# Side-chain recognition between a minibinder and an archaeal ParB/Sulfiredoxin domain

The target is a ParB/Sulfiredoxin domain-containing protein from Archaea.

Target sequence: MCVCTPVRRLEGITYWVIEDPEGIYDFINKEIRKEWEEDAKSEGREPQEDPWLKTLSERKWSSEVIEIERVKLNPKLMNYVDSKRSYSFSESLAKRSNELEECIKRYAAVIWPVIVRNEDYMLVDGYCRYTALRIMNIRKIYAYIGTLHTR

Starting binder sequence: MIRFRYPDPEVTEDDLKKALEYLSKHGVNVKLLLEDVKKKYTDKEELIKALVDFLRRNFGIRFVKQ

This is the structural model for those sequences.
Amino acid sequence: MCVCTPVRRLEGITYWVIEDPEGIYDFINKEIRKEWEEDAKSEGREPQEDPWLKTLSERKWSSEVIEIERVKLNPKLMNYVDSKRSYSFSESLAKRSNELEECIKRYAAVIWPVIVRNEDYMLVDGYCRYTALRIMNIRKIYAYIGTLHTR
Amino acid sequence: MIRFRYPDPEVTEDDLKKALEYLSKHGVNVKLLLEDVKKKYTDKEELIKALVDFLRRNFGIRFVKQ
Repeated sequence: MCVCTPVRRLEGITYWVIEDPEGIYDFINKEIRKEWEEDAKSEGREPQEDPWLKTLSERKWSSEVIEIERVKLNPKLMNYVDSKRSYSFSESLAKRSNELEECIKRYAAVIWPVIVRNEDYMLVDGYCRYTALRIMNIRKIYAYIGTLHTR
Repeated sequence: MIRFRYPDPEVTEDDLKKALEYLSKHGVNVKLLLEDVKKKYTDKEELIKALVDFLRRNFGIRFVKQ
């Protein structure tokens, strides 16, 4: 069964946008956390090495339109290389983002908002989507923002 | 690394049809997508698996267990 999620359009891009804060949290906690845990396992890392995952339940989530230029990329991830597997995160990202860009342009693909933490607007999920949108010169994007108020 | 795929639950042809109809309703050019994908695969099972993977990766589709 497919889950029905509201659709929003912005600068010619179509997004699945969950608007309810608890729905956003559930999506991230169930889908994205599981994906990250599998990624860590495949890379030989412990799943709990990413500190922001520990704050997931403490954050207030919202869907917002933001300037794509405000988004920061994690340099440790962008520079990640596993020589034994001949793997480079940035090379993999370039290949996958080119595929996604084609899907958006040719088929009008629908994508999820990227995920950003509020402290520094660092991108915590959606590197492929972000990269494709940057290549397409998109200026405003939908993002799920997780806000911590105690800082 | 956020884009890696998890092993999927079993997706039926009916589930796939419903996903494609939903995408078409929201403006996705499903006809062109299917034409392009069918050119790459002659085996039906390989085609279905490739299409399911393609939808998850590029169209944000989530197949959920009932």

All structures and outcomes here are computed, and none has been tested in the laboratory.

## The binder's first strand and second helix

The mutant M1F+V28A+L32F is expected to reduce affinity sharply relative to the starting binder, which serves as the parent. In the parent, M1 only grazes the target, while loop residue V28 rests on target Y107 and helix residue L32 on target R106 and Y107. The mutant has no reliably modelled binding position, so the loss cannot be traced to one substitution.

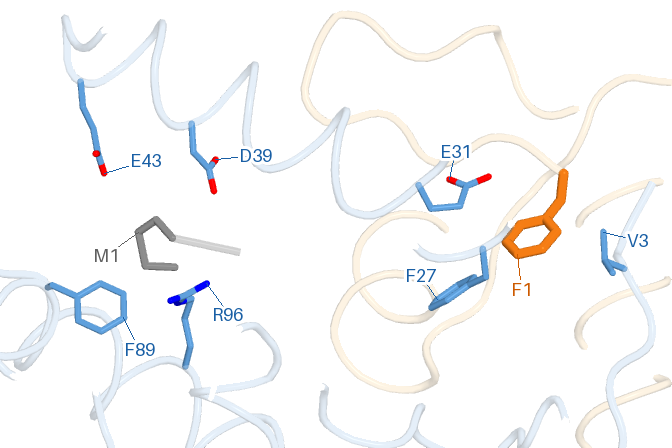
M1F, with the mutant laid onto the parent's pose near target F27, E31 and D39; the old side chain is gray, the new one orange and target residues blue. Throughout, dashed lines are the polar contacts of just the one model drawn; the text goes by what most predictions agree on, which may be fewer bonds.

With I2T+L33I+I61V, affinity is expected to fall. On the first strand, I2 lies against target W36 and D125, whereas the smaller, polar threonine only brushes target E35. I33 keeps leucine's contact with target Y107, and position 61 stays marginal. Binder Y6 and H26 also lose hydrogen bonds to the target, so the cost may be distributed.

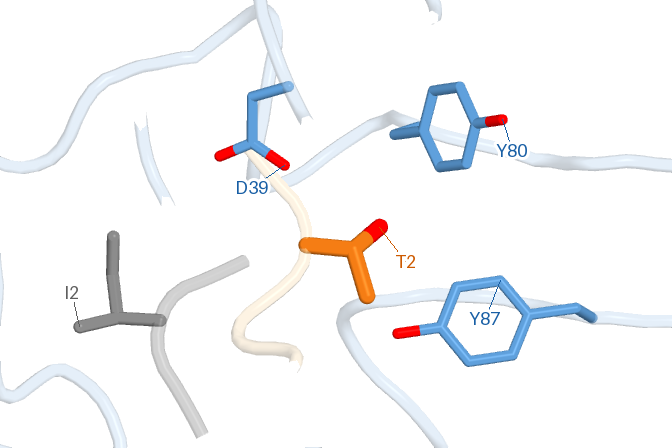
I2T, with the parent laid onto the new pose, alongside target D39, Y80 and Y87.

## The helices around target Y107 and W16

F54I is expected to enhance affinity, and this mutant becomes the parent. F54, in the third helix, lies against target E99, C103 and Y107, but isoleucine makes no lasting contact with the target. The binder shifts, and its Y6 loses contacts with target K34 and E35. Lost contacts do not explain a gain; possibly removing the bulky ring lets the helix settle more comfortably.

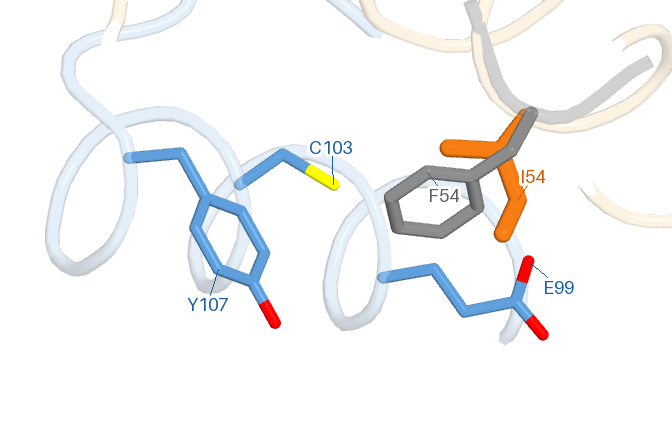
F54I beside target E99, C103 and Y107.

A large loss of affinity is predicted for L33V. Valine still touches target Y107 from the second helix, but the pose changes and binder R62 comes to lie on target W112. Valine is shorter than leucine and, like the isoleucine tried earlier, branches next to the backbone, which helices tolerate less well. Leucine's shape may therefore matter beyond its hydrophobicity.

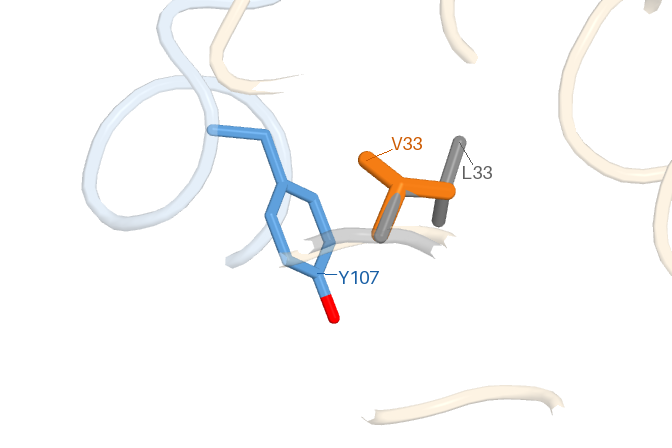
L33V beside target Y107.

D8E+H26M+D36E is also expected to reduce affinity greatly. Position 8 has no stable target contact with either residue. M26, in the first helix, preserves histidine's packing on target V7 and W16 and adds a backbone hydrogen bond to target R9. E36 retains the salt bridge to target R106 but loses aspartate's hydrogen bond to target Y107, while the binder shifts and its L32 leaves target R106. The longer acid is a plausible culprit, though it is not tested alone.

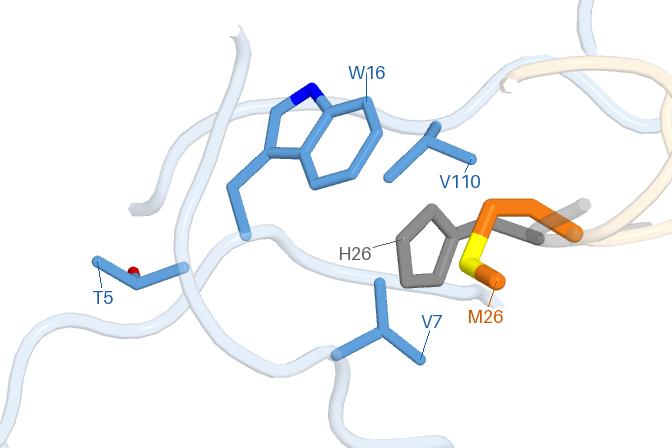
H26M among target T5, V7, W16 and V110.

Trimming the first helix with L23A is expected to reduce affinity. Leucine lies against the indole ring of target W16, and alanine no longer holds that contact. The loss most likely reflects the hydrophobic surface that leucine buries.

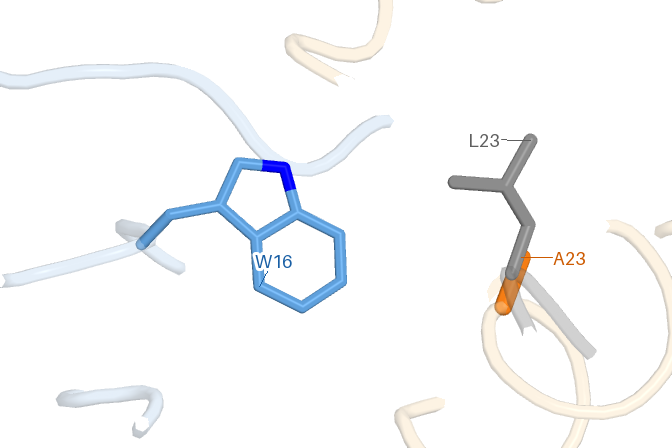
L23A beside target W16.

## The binder's loops and amino terminus

M1F+N29K leaves predicted affinity about the same, and the parent is kept. Phenylalanine merely skims target V3, where methionine has no persistent contact. K29, like asparagine, lies on target Y107 and forms a backbone-to-backbone hydrogen bond with it. That bond needs no particular side chain, which may explain the tolerance.

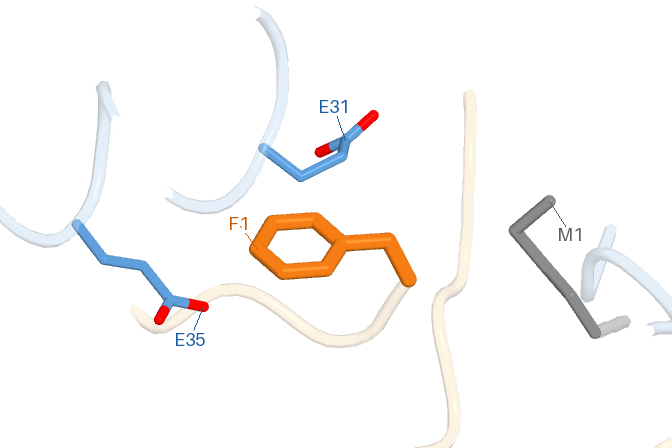
M1F, with the parent laid onto the new pose, near target E31 and E35.

For D36W+F59K, the expectation is a steep drop in affinity. Parent D36 pairs with target R106 and hydrogen-bonds to target Y107, while F59, in the third helix, sits against target C103, Y107 and A109. No dependable pose emerges for the mutant. Tryptophan cannot form the salt bridge, and lysine brings charge to a largely nonpolar patch, so either could be responsible.

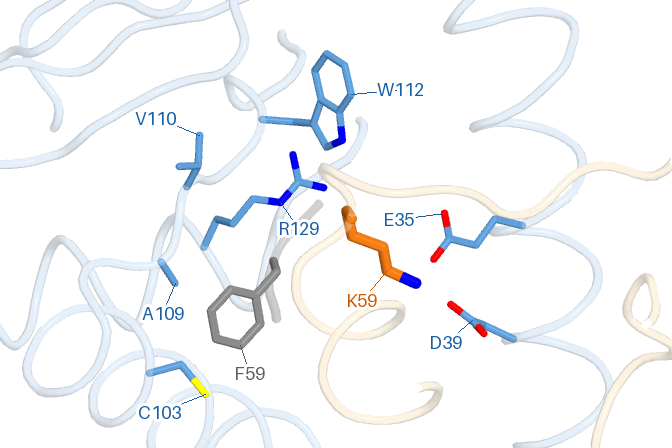
F59K, with the mutant laid onto the parent's pose, near target C103, A109, V110 and W112.

I2V+H26Q is expected to enhance affinity and is adopted as the parent. I2 has no regular target contact at this stage, and valine only brushes target V3. Glutamine keeps histidine's packing on target V7 and W16 and gains a backbone hydrogen bond to target R9. M26 makes the same bond in a mutant that fares poorly, so the bond alone is no guarantee, and credit remains with the pair.

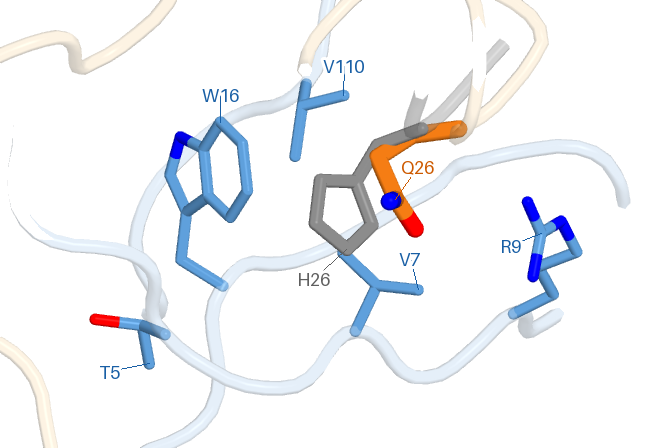
H26Q among target T5, V7, R9, W16 and V110.

F4L+V28L is predicted to weaken binding severely. Both positions are peripheral in the parent: strand residue F4 grazes target E31, and V28 skims the target stretch from Y107 to V110. The mutant cannot be placed with confidence. These light contacts do not account for the loss, and an effect on the binder's own fold is possible.

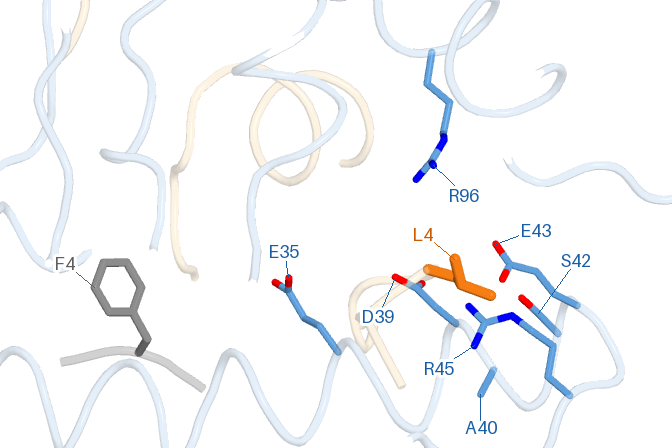
F4L, with the mutant laid onto the parent's pose, near target E35, D39 and E43.

## The contacts with target R106, W112 and C103

Affinity is expected to decline with L32V. Valine keeps both of leucine's partners, target R106 and Y107, and binder N29 even gains a hydrogen bond to the backbone of target R106. As at position 33, a shorter, β-branched residue may fit the helix or the interface less well despite touching the same residues.

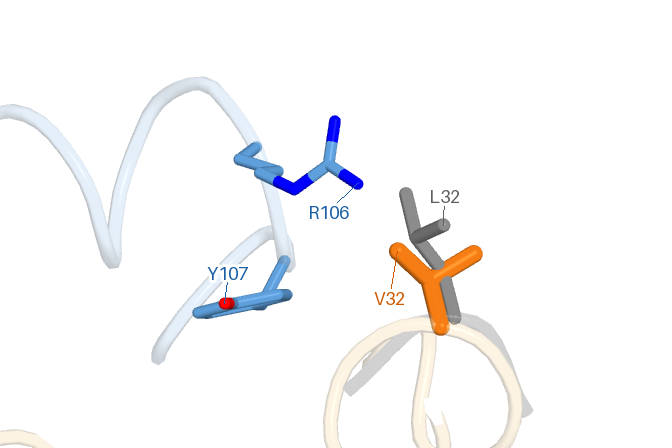
L32V beside target R106 and Y107.

R3F+G60Q is expected to reduce affinity substantially. R3 has no sustained target contact, whereas F3 meets target Y87 and F89 and forms a backbone hydrogen bond to target D39. In the loop after the third helix, Q60 trades glycine's backbone bond to target W112 for one to target W16, and packs against target I111 and W112. The added contacts do not explain the result, but glycine may permit a turn that glutamine strains.

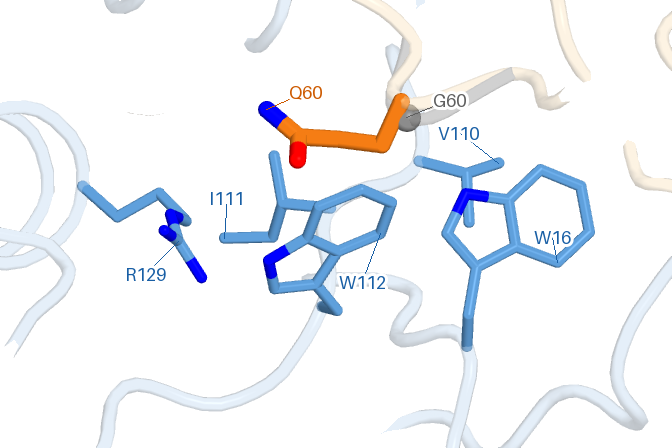
G60Q among target W16, V110, I111, W112 and R129.

A major reduction in affinity is expected from D15E+N29Y+N58Q. In the parent, first-helix D15 scarcely reaches target M1, N29 holds target Y107, and third-helix N58 lies against target L100 and C103. The mutant's placement is too uncertain to interpret. All three side chains grow, so crowding is conceivable, but its location is unresolved.

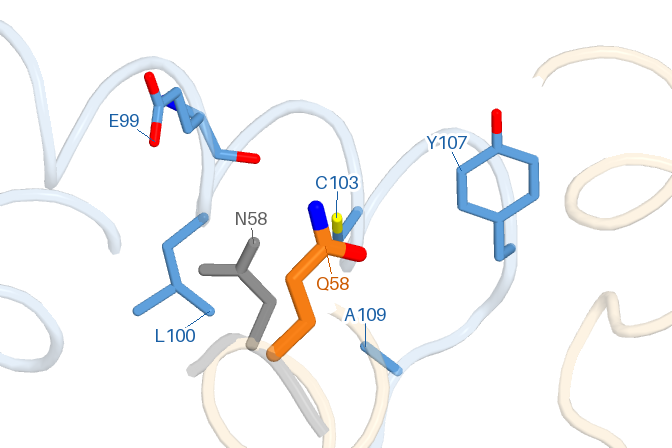
N58Q, with the mutant laid onto the parent's pose, near target E99, L100, C103 and Y107.

## The edges of the interface

R3V+P7K+D8G is expected to enhance affinity, and it replaces the parent. The substituted residues do little directly: binder V3 just reaches target E31, K7 loses proline's faint contact with target E38, and position 8 still has no steady partner. The binder moves, however, bringing its M1 onto target F27 and W112 and its V2 onto target W16, while its Y22 and G60 give up hydrogen bonds. Valine's preference for strands and a more flexible loop may together allow this nonpolar packing.

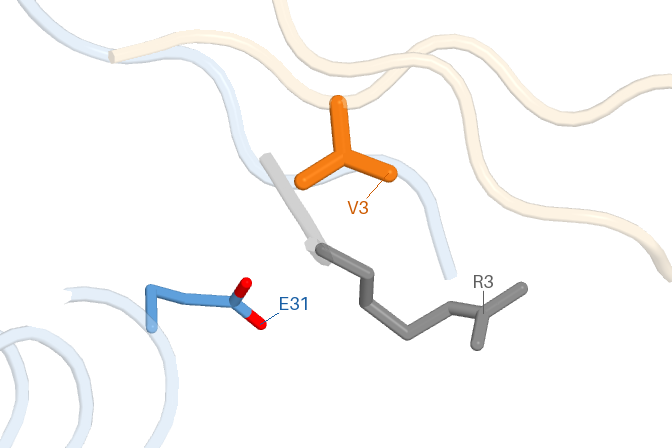
R3V, with the parent laid onto the new pose, beside target E31.

No appreciable change in affinity is expected from V28A, so the parent stands. Alanine keeps light contact with target Y107 and A108 but not A109 and V110, and binder L23 now reaches target V110. Valine thus seems dispensable here, although the earlier mutant containing V28A had a different parent.

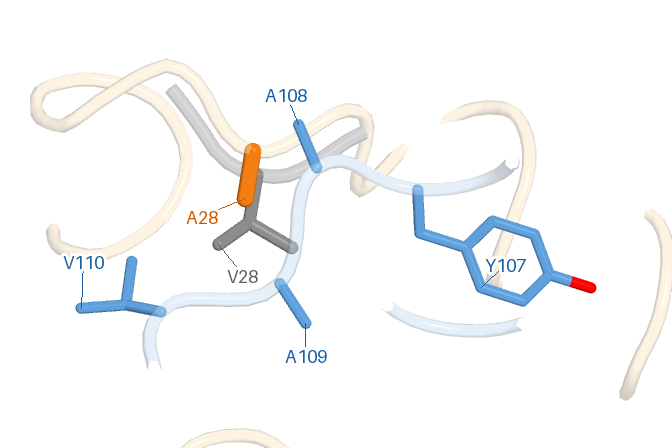
V28A beside target Y107, A108, A109 and V110.

M1F+N29L+R57A is expected to reduce affinity. F1 preserves methionine's packing on target F27 and W112, and L29 preserves the contacts with target Y107. In the third helix, alanine removes the salt bridges from R57 to target D39 and E43, along with a close approach to the like-charged target R96. Binder R56 also loses its salt bridge to target D39. Lost charge pairing is the likeliest cause, although R57A is not isolated.

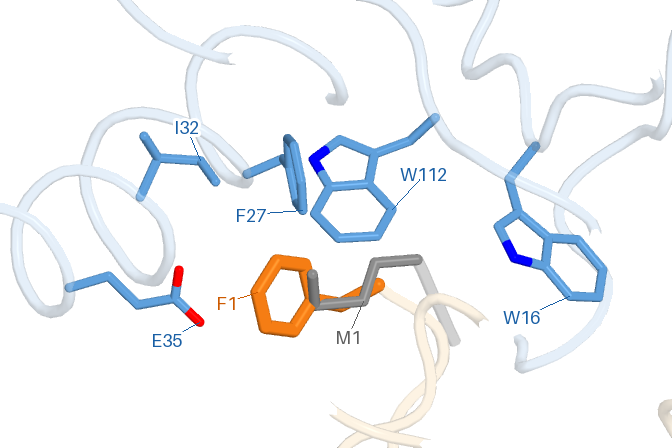
M1F among target W16, F27, I32, E35 and W112.

## The assembled interface

The best design carries I2V+R3V+P7K+D8G+H26Q+F54I. Its interface is modelled with confidence, and its predicted affinity is far higher than that of the starting binder.

Final binder sequence: MVVFRYKGPEVTEDDLKKALEYLSKQGVNVKLLLEDVKKKYTDKEELIKALVDILRRNFGIRFVKQ

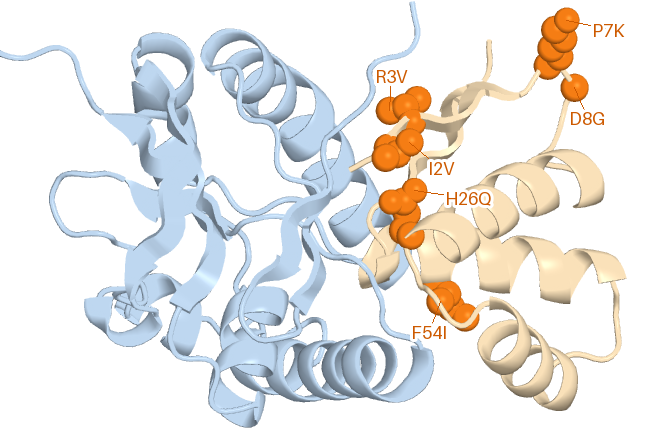
The whole final complex, with the target pale blue, the binder pale orange and side chains that differ from the start shown as orange spheres.

The predictions favor nonpolar packing around two aromatic residues of the target. Target Y107 is met by binder L32, L33 and F59, with leucine preferred over valine at both 32 and 33. Binder position 29 adds a backbone hydrogen bond and appears to accept lysine as well as asparagine. Target W16 is covered by binder V2, Y22, L23 and Q26, and position 23 needs more reach than alanine offers. Binder M1 extends the packing to target F27 and W112, and N58 to target L100 and C103.

Around these patches, the models favor complementary charge: a short acid at binder position 36 for target R106 and Y107, and arginines at 56, 57 and 62 for the target's acidic E31, E38, D39 and E43. This guidance is less certain, because D36 and R57 change only in combinations, and R56 and R62 are never substituted.

The predictions argue against shortening the leucines at binder positions 23, 32 and 33, and against restoring the aromatic ring at 54. More tentatively, they discourage charge at 59 and replacement of G60. Extra contacts are not enough by themselves, since the favored designs give some up and appear to benefit from how the whole binder sits on the target.